# Recognition of a LysR family regulator by a helical minibinder

The starting design is an 89-residue minibinder that lays its second and third helices against a DNA-binding transcriptional regulator of the LysR family, from Pseudomonadota. The structures and binding effects described here, however plausible, are computed predictions, not measurements.

Target: MKAPVHLNALRAFEASARHGSSSGAAEELNVTAAAVGQLVRTLEEWLGAPLFHRAATGRTRLVATETALRALPDIRAGLDRLGLGLETLKVGGVRATFQ

Starting binder: SEMLDLIDDIFEYVDNNALTEKDLDILWPKVDKLRSMALKANAENKENEKVQKYFQGFKFRYVELELKETKETFRKLLRAGRKIAEELQ

Backbone model:
């Protein structure tokens, strides 16, 4: 099974889970809440299952599904690894950090 | 079908209630369960062009309901969901 082709959808999903809302994710990612929602829906369509439910109160708050919660650690780690790779590119391939 | 039964349940609730905040708190879990079934149907029936088309309609109506919670936006979503459910029978 092929991974989704759009990293922005994974970013939108991860941020939405962390903020508990599309609007919080949108502020972080500097896009609209509508765009965040559409990106998450792209993943849900590919998956054939939802990634969030609405909270019982405060219907705008998102609660990650059980499947989403199980996947988030790996998705977050993957996004972090990509970020580290981008930092390496920015400094011309020389590692900027020393352990 | 379970999907048709859920659609009928939501229709009945919408028709018999005023859509207060408490009503919406009851309705949204049911609507999201319906959406879960629609997502599954779309993913499992990629070869069925009618299911794919009806899912696009359902998706559009779901966004409309998110923007404006009225009896008519609920009913439009439910009618779109019924098209999917009937095709699966």
């Amino acid at each position: 099974m092929k991974a989704p082709v759009h990293l922005n959808a994974l970013r939108a999903f991860e941020a939405s889970a962390r903020h508990g809302s599309s609007s919080g994710a949108a502020e972080e990612l500097n896009v609209t809440a509508a765009a965040v929602g559409q990106l998450v829906r792209t993943l849900e369509e590919w998956l054939g299952a939802p990634l969030f439910h609405r909270a019982a109160t405060g219907r705008t708050r998102l609660v990650a599904t059980e499947t989403a919660l199980r996947a988030l650690p790996d998705i977050r780690a993957g996004l972090d690894r990509l970020g580290l790779g981008l930092e390496t590119l920015k400094v011309g391939g020389v590692r900027a950090t020393f352990q | 079908s379970e999907m048709l039964d859920l659609i009928d349940d939501i229709f009945e609730y919408v028709d018999n209630n005023a859509l207060t905040e408490k009503d919406l708190d009851i309705l949204w879990p049911k609507v999201d369960k319906l959406r879960s079934m629609a997502l599954k149907a779309n993913a499992e029936n990629k070869e069925n062009e009618k299911v794919q088309k009806y899912f696009q309609g359902f998706k559009f109506r779901y966004v409309e309901l998110e923007l404006k919670e009225t009896k008519e936006t609920f009913r439009k979503l439910l009618r779109a969901g019924r098209k999917i459910a009937e095709e699966l029978q």

Binder helix 2 runs from the target's Arg59 loop, past Arg54 on a strand, to the Gly48–Pro50 loop. Binder helix 3 faces a target helix bearing Arg41 and Glu45. Each mutant is compared with the parent sequence, the best design up to that point.

## Around the target's arginines

The interaction between the target and the Leu24Phe mutant is predicted to be essentially unaffected. Both side chains, on binder helix 2, rest against target Arg59, although binder Asp25 loses its salt bridge to that arginine in the mutant. The larger ring offers no evident advantage, and leucine stays.

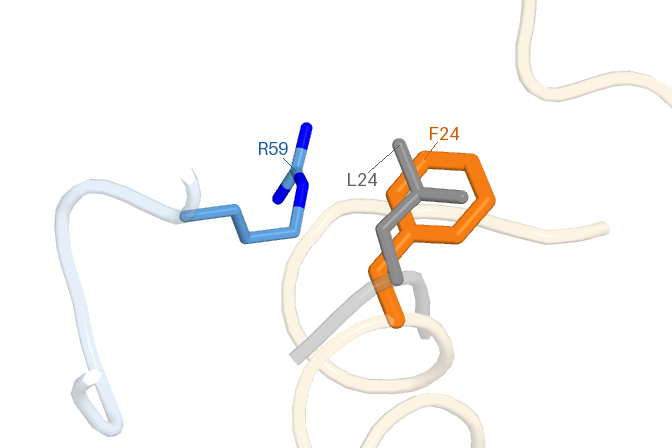
Leu24Phe beside target Arg59, with the old side chain in gray, the new in orange and target residues in blue. These views use one predicted model apiece and draw its polar contacts as dashes; some don't hold up in repeat predictions, and the text doesn't count them.

Glu66Gln, on helix 3, is computed to be a strongly affinity-reducing change. The binder's glutamate forms salt bridges with target Arg41 and Arg54, whereas the mutant cannot be placed reliably. Glutamine keeps the shape but lacks the charge, suggesting that the charge is what counts.

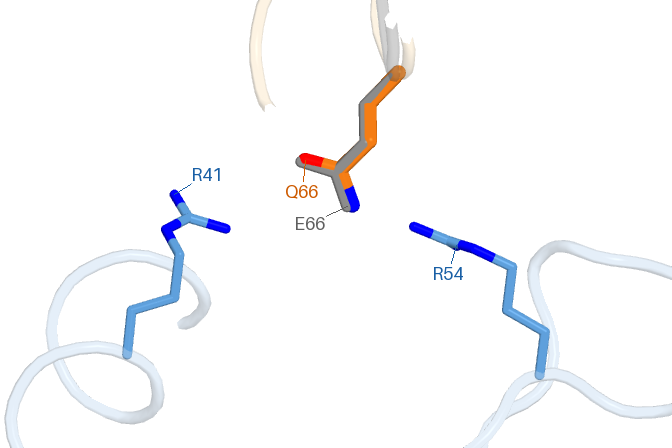
Glu66Gln laid onto the parent's pose, with target Arg41 and Arg54.

Relative to the parent sequence, Trp28Gln makes a poorer predicted binder. The helix 2 indole lies against target Arg54 and Arg59; with glutamine, the binding mode becomes uncertain. A broad aromatic face probably supports these arginines better than a small amide can.

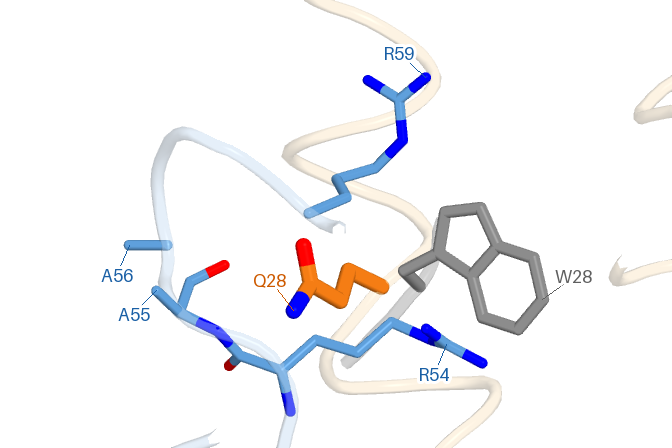
Trp28Gln laid onto the parent's pose, with target Arg54, Ala55, Ala56 and Arg59.

## The far end of helix 3

The modelled interaction benefits from Leu67Gln. Neither leucine nor glutamine touches the target consistently in this comparison, so the contacts do not explain the gain. The mutant becomes the parent sequence.

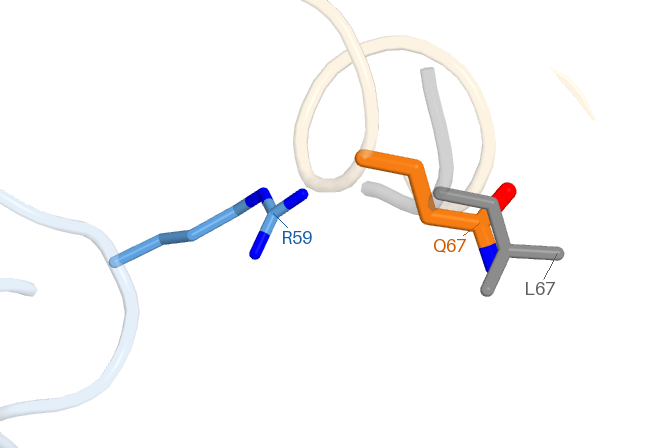
Leu67Gln, with target Arg59.

Glu66Ile is predicted to reduce affinity sharply. In the current parent, the glutamate lies against target Arg54 and pairs with its charge, while the isoleucine mutant finds no dependable placement. A branched hydrocarbon apparently cannot stand in for the carboxylate.

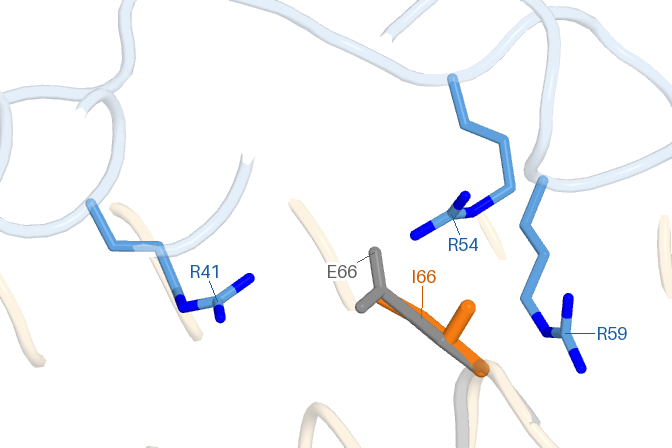
Glu66Ile laid onto the parent's pose, with target Arg41, Arg54 and Arg59.

## Helix 2 opposite target Glu44

Arg35Lys makes the design a much poorer binder in the prediction. The binder's arginine forms a salt bridge with target Glu44, and lysine leaves the complex without a well-defined arrangement. Since both are cations, positive charge alone seems insufficient.

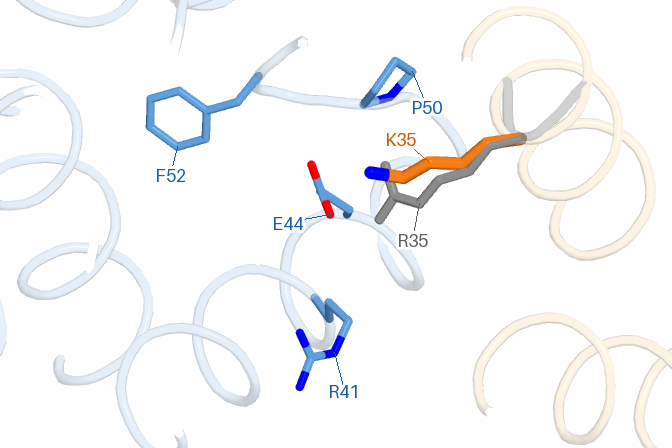
Arg35Lys laid onto the parent's pose, with target Arg41, Glu44, Pro50 and Phe52.

With Arg35Trp, the predicted interaction benefits. Tryptophan replaces the salt bridge with a hydrogen bond to target Glu44 and packs against both that residue and target Arg41. Arginine and tryptophan share a flat, hydrogen-donating group that lysine lacks, which may explain all three results.

Elsewhere, binder Asp32 gains a hydrogen bond to the backbone of target Arg54, binder Lys59 gains one to target Thr42, and binder Tyr62 settles against target Arg41. The backbone hydrogen bond between binder Lys40 and target Gly48 disappears. The parent sequence now carries Trp35 as well as Gln67.

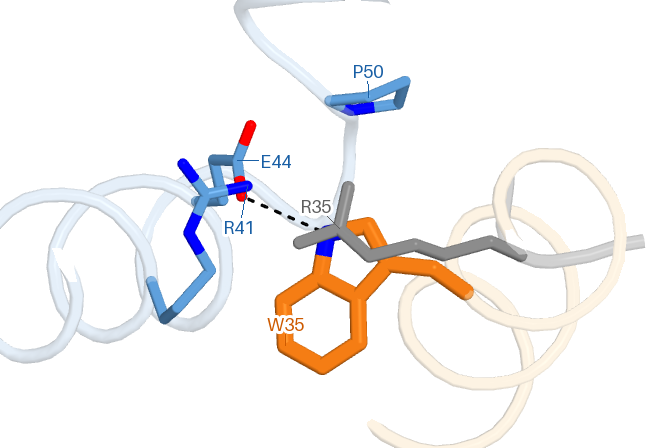
Arg35Trp, with target Arg41, Glu44 and Pro50.

## The margins of the interface

Asp25Glu is computed to be affinity-neutral. The helix 2 aspartate only grazes the target's Ala56–Arg59 loop, whereas the longer glutamate rests on Ala56. Binder Glu21, Leu24 and Trp28 meanwhile lose their contacts with target Arg59, suggesting that this edge can rearrange at little net cost. Aspartate is retained.

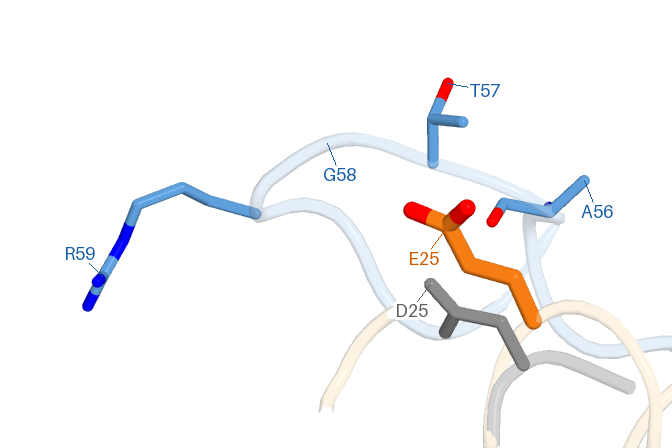
Asp25Glu, with target Ala56, Thr57, Gly58 and Arg59.

Phe60Ile gives an equivalent predicted binder. Neither side chain at this helix 3 position makes lasting contact with the target. Nearby binder Val63 picks up packing against target Ala34, without apparent benefit, and the parent is unchanged.

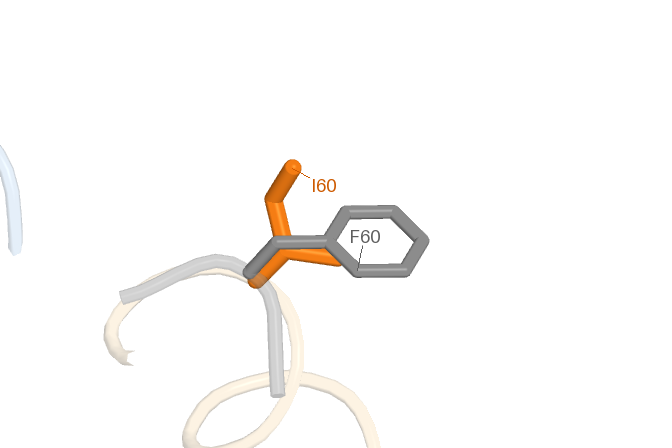
Phe60Ile, with no target residue near enough to draw.

## Helix 2 against the target strand

The modelled interaction suffers severely with Asp32Lys. The binder's aspartate accepts a hydrogen bond from the backbone of target Arg54, and the mutant has no convincing bound arrangement. Lysine cannot accept that bond and would bring positive charge toward an arginine.

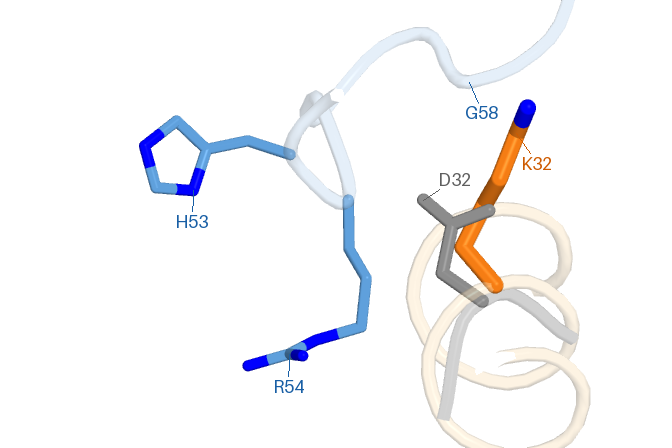
Asp32Lys, with target His53, Arg54 and Gly58.

Asp32Leu is likewise predicted to be a strongly affinity-reducing change. Leucine packs against target His53 and Arg54 but offers no hydrogen bond. Binder Lys59 also loses its contacts with target Arg41 and Thr42, and binder Gln67 loses packing it has by now acquired on target Ala34. Together, the two substitutions suggest that this site prefers a short, acidic side chain.

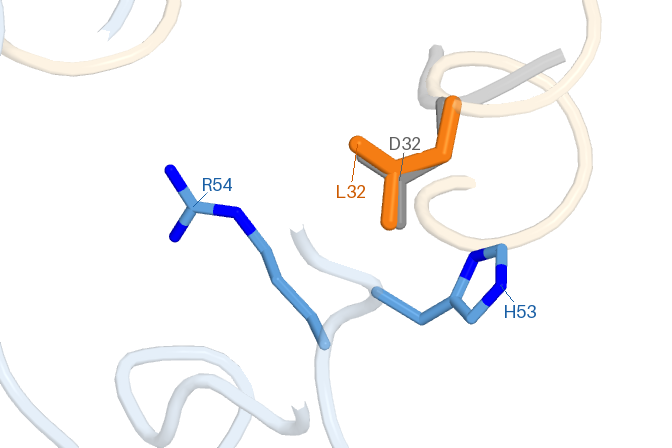
Asp32Leu, with target His53 and Arg54.

## Charged and polar positions on both helices

Relative to the parent sequence, Lys22Glu yields an equivalent binder in the model. This helix 2 position has no persistent target contact with either residue, which probably explains why the charge reversal is tolerated. Lysine remains.

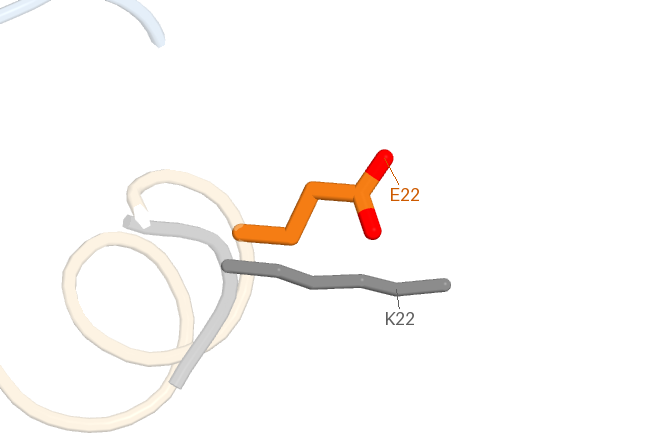
Lys22Glu, with no target residue near enough to draw.

The predicted interaction is essentially unaffected by Gln56Glu. On helix 3, a hydrogen bond to target Glu45 gives way to a close approach of like charges. Binder Tyr62 also gains a hydrogen bond to target Arg54, while binder Asp32 loses its bond to that residue's backbone. The contacts do not clearly explain why the expected repulsion costs so little. Glutamine is kept.

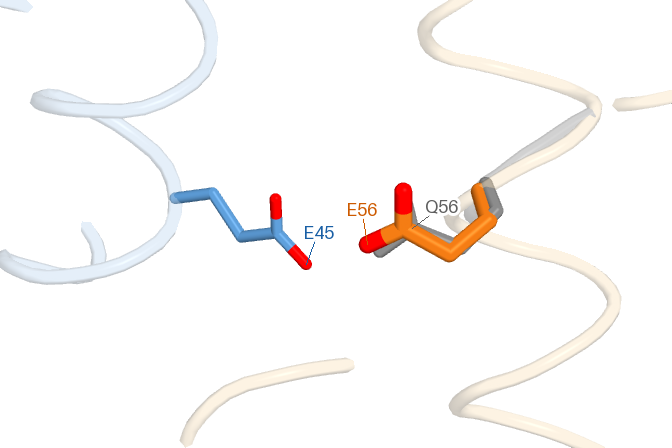
Gln56Glu, with target Glu45.

Glu66Lys is computed to lower affinity greatly. The parent's glutamate bridges target Arg41 and Arg54, whereas the mutant has no trustworthy docked position. Lysine would put a cation between cations, but the neutral replacements also fare very badly, so losing the negative charge is probably reason enough.

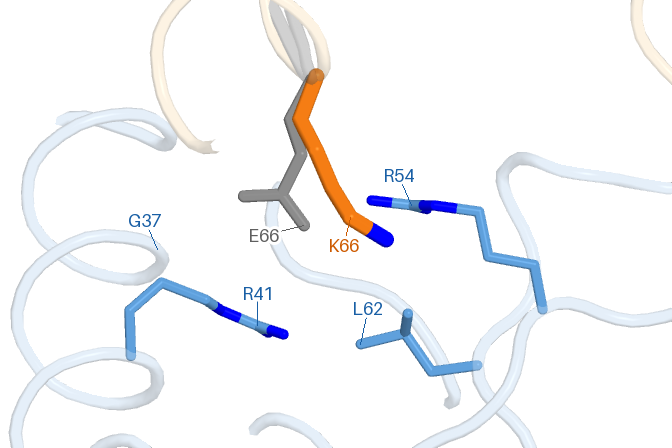
Glu66Lys laid onto the parent's pose, with target Gly37, Arg41, Arg54 and Leu62.

## Packing around the end of the target helix

Leu39Tyr makes a far poorer predicted binder. The helix 2 leucine nestles against target Glu44, Gly48, Ala49 and Pro50; with tyrosine, the placement becomes unreliable. The long, rigid ring may be too bulky for a site lying so close to the target backbone.

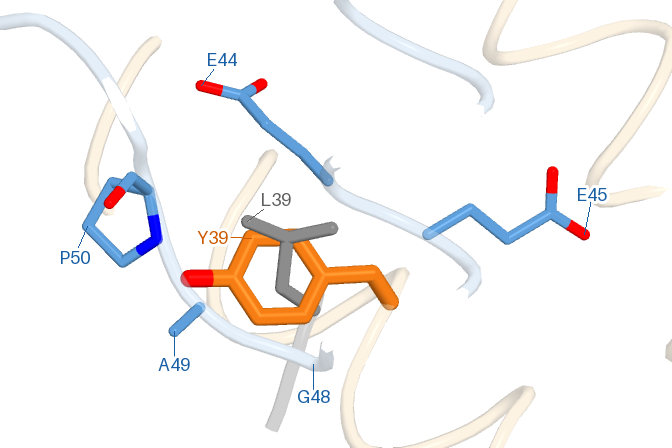
Leu39Tyr laid onto the parent's pose, with target Glu44, Glu45, Gly48, Ala49 and Pro50.

The modelled interaction suffers with Phe55Trp. The helix 3 phenylalanine packs against target Glu45, and tryptophan preserves this contact while adding a hydrogen bond to the same residue. The contacts therefore do not account for the loss, though the larger ring may fit less comfortably.

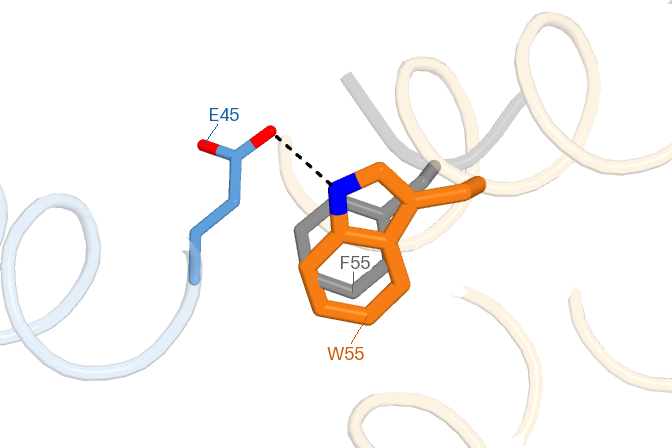
Phe55Trp, with target Glu45.

Leu39Val is predicted to be affinity-neutral. Valine keeps contact with target Gly48 and Ala49, and touches Glu45 in place of Glu44 and Pro50. Binder Tyr62 again gains a hydrogen bond to target Arg54 as binder Asp32 loses its own. The site seems to accept a smaller aliphatic group, but without gain, so leucine stays.

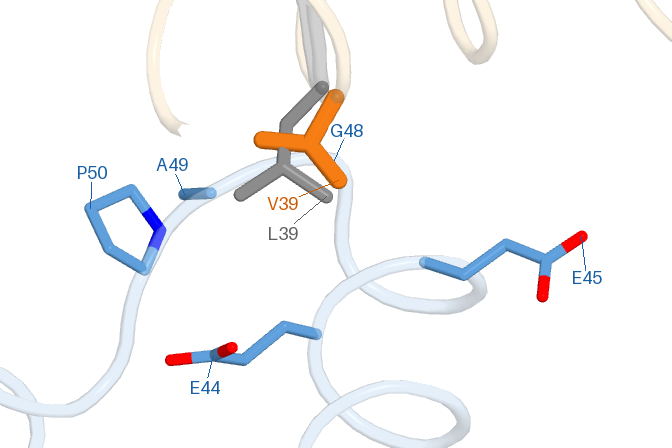
Leu39Val, with target Glu44, Glu45, Gly48, Ala49 and Pro50.

## What the target asks of a binder

The best design carries Arg35Trp and Leu67Gln. It is predicted to bind far better than the starting design, through a confidently modelled interface.

Final binder: SEMLDLIDDIFEYVDNNALTEKDLDILWPKVDKLWSMALKANAENKENEKVQKYFQGFKFRYVELEQKETKETFRKLLRAGRKIAEELQ

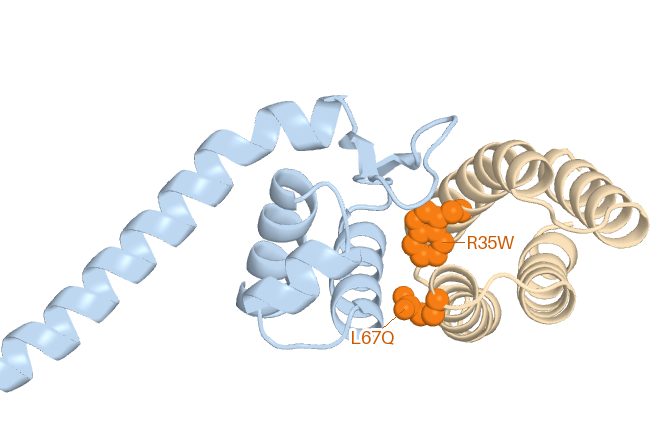
The final complex, with the target in pale blue, the binder in pale orange and the side chains that differ from the start as orange spheres.

The predictions favor acidic and aromatic side chains around the target's arginines. Binder Glu66 needs its negative charge between target Arg41 and Arg54. Binder Asp32 is preferred beside the target strand, although its backbone hydrogen bond can lapse without penalty in mutants where binder Tyr62 bonds to target Arg54. Binder Trp28 supplies a flat surface for target Arg54 and Arg59, and binder Trp35 combines packing on target Arg41 with a hydrogen bond to target Glu44.

Binder position 39 suits a compact aliphatic residue against the target's Gly48–Pro50 loop, and position 55 suits phenylalanine against target Glu45. Glutamine is favored over leucine at binder position 67, where it finally rests on target Ala33 and Ala34. Binder positions 22, 24, 25, 56 and 60 each tolerate the one substitution tried.

The models argue against removing the acid at binder position 32 or 66, placing glutamine at 28 or lysine at 35, and enlarging the side chain at 39 or 55.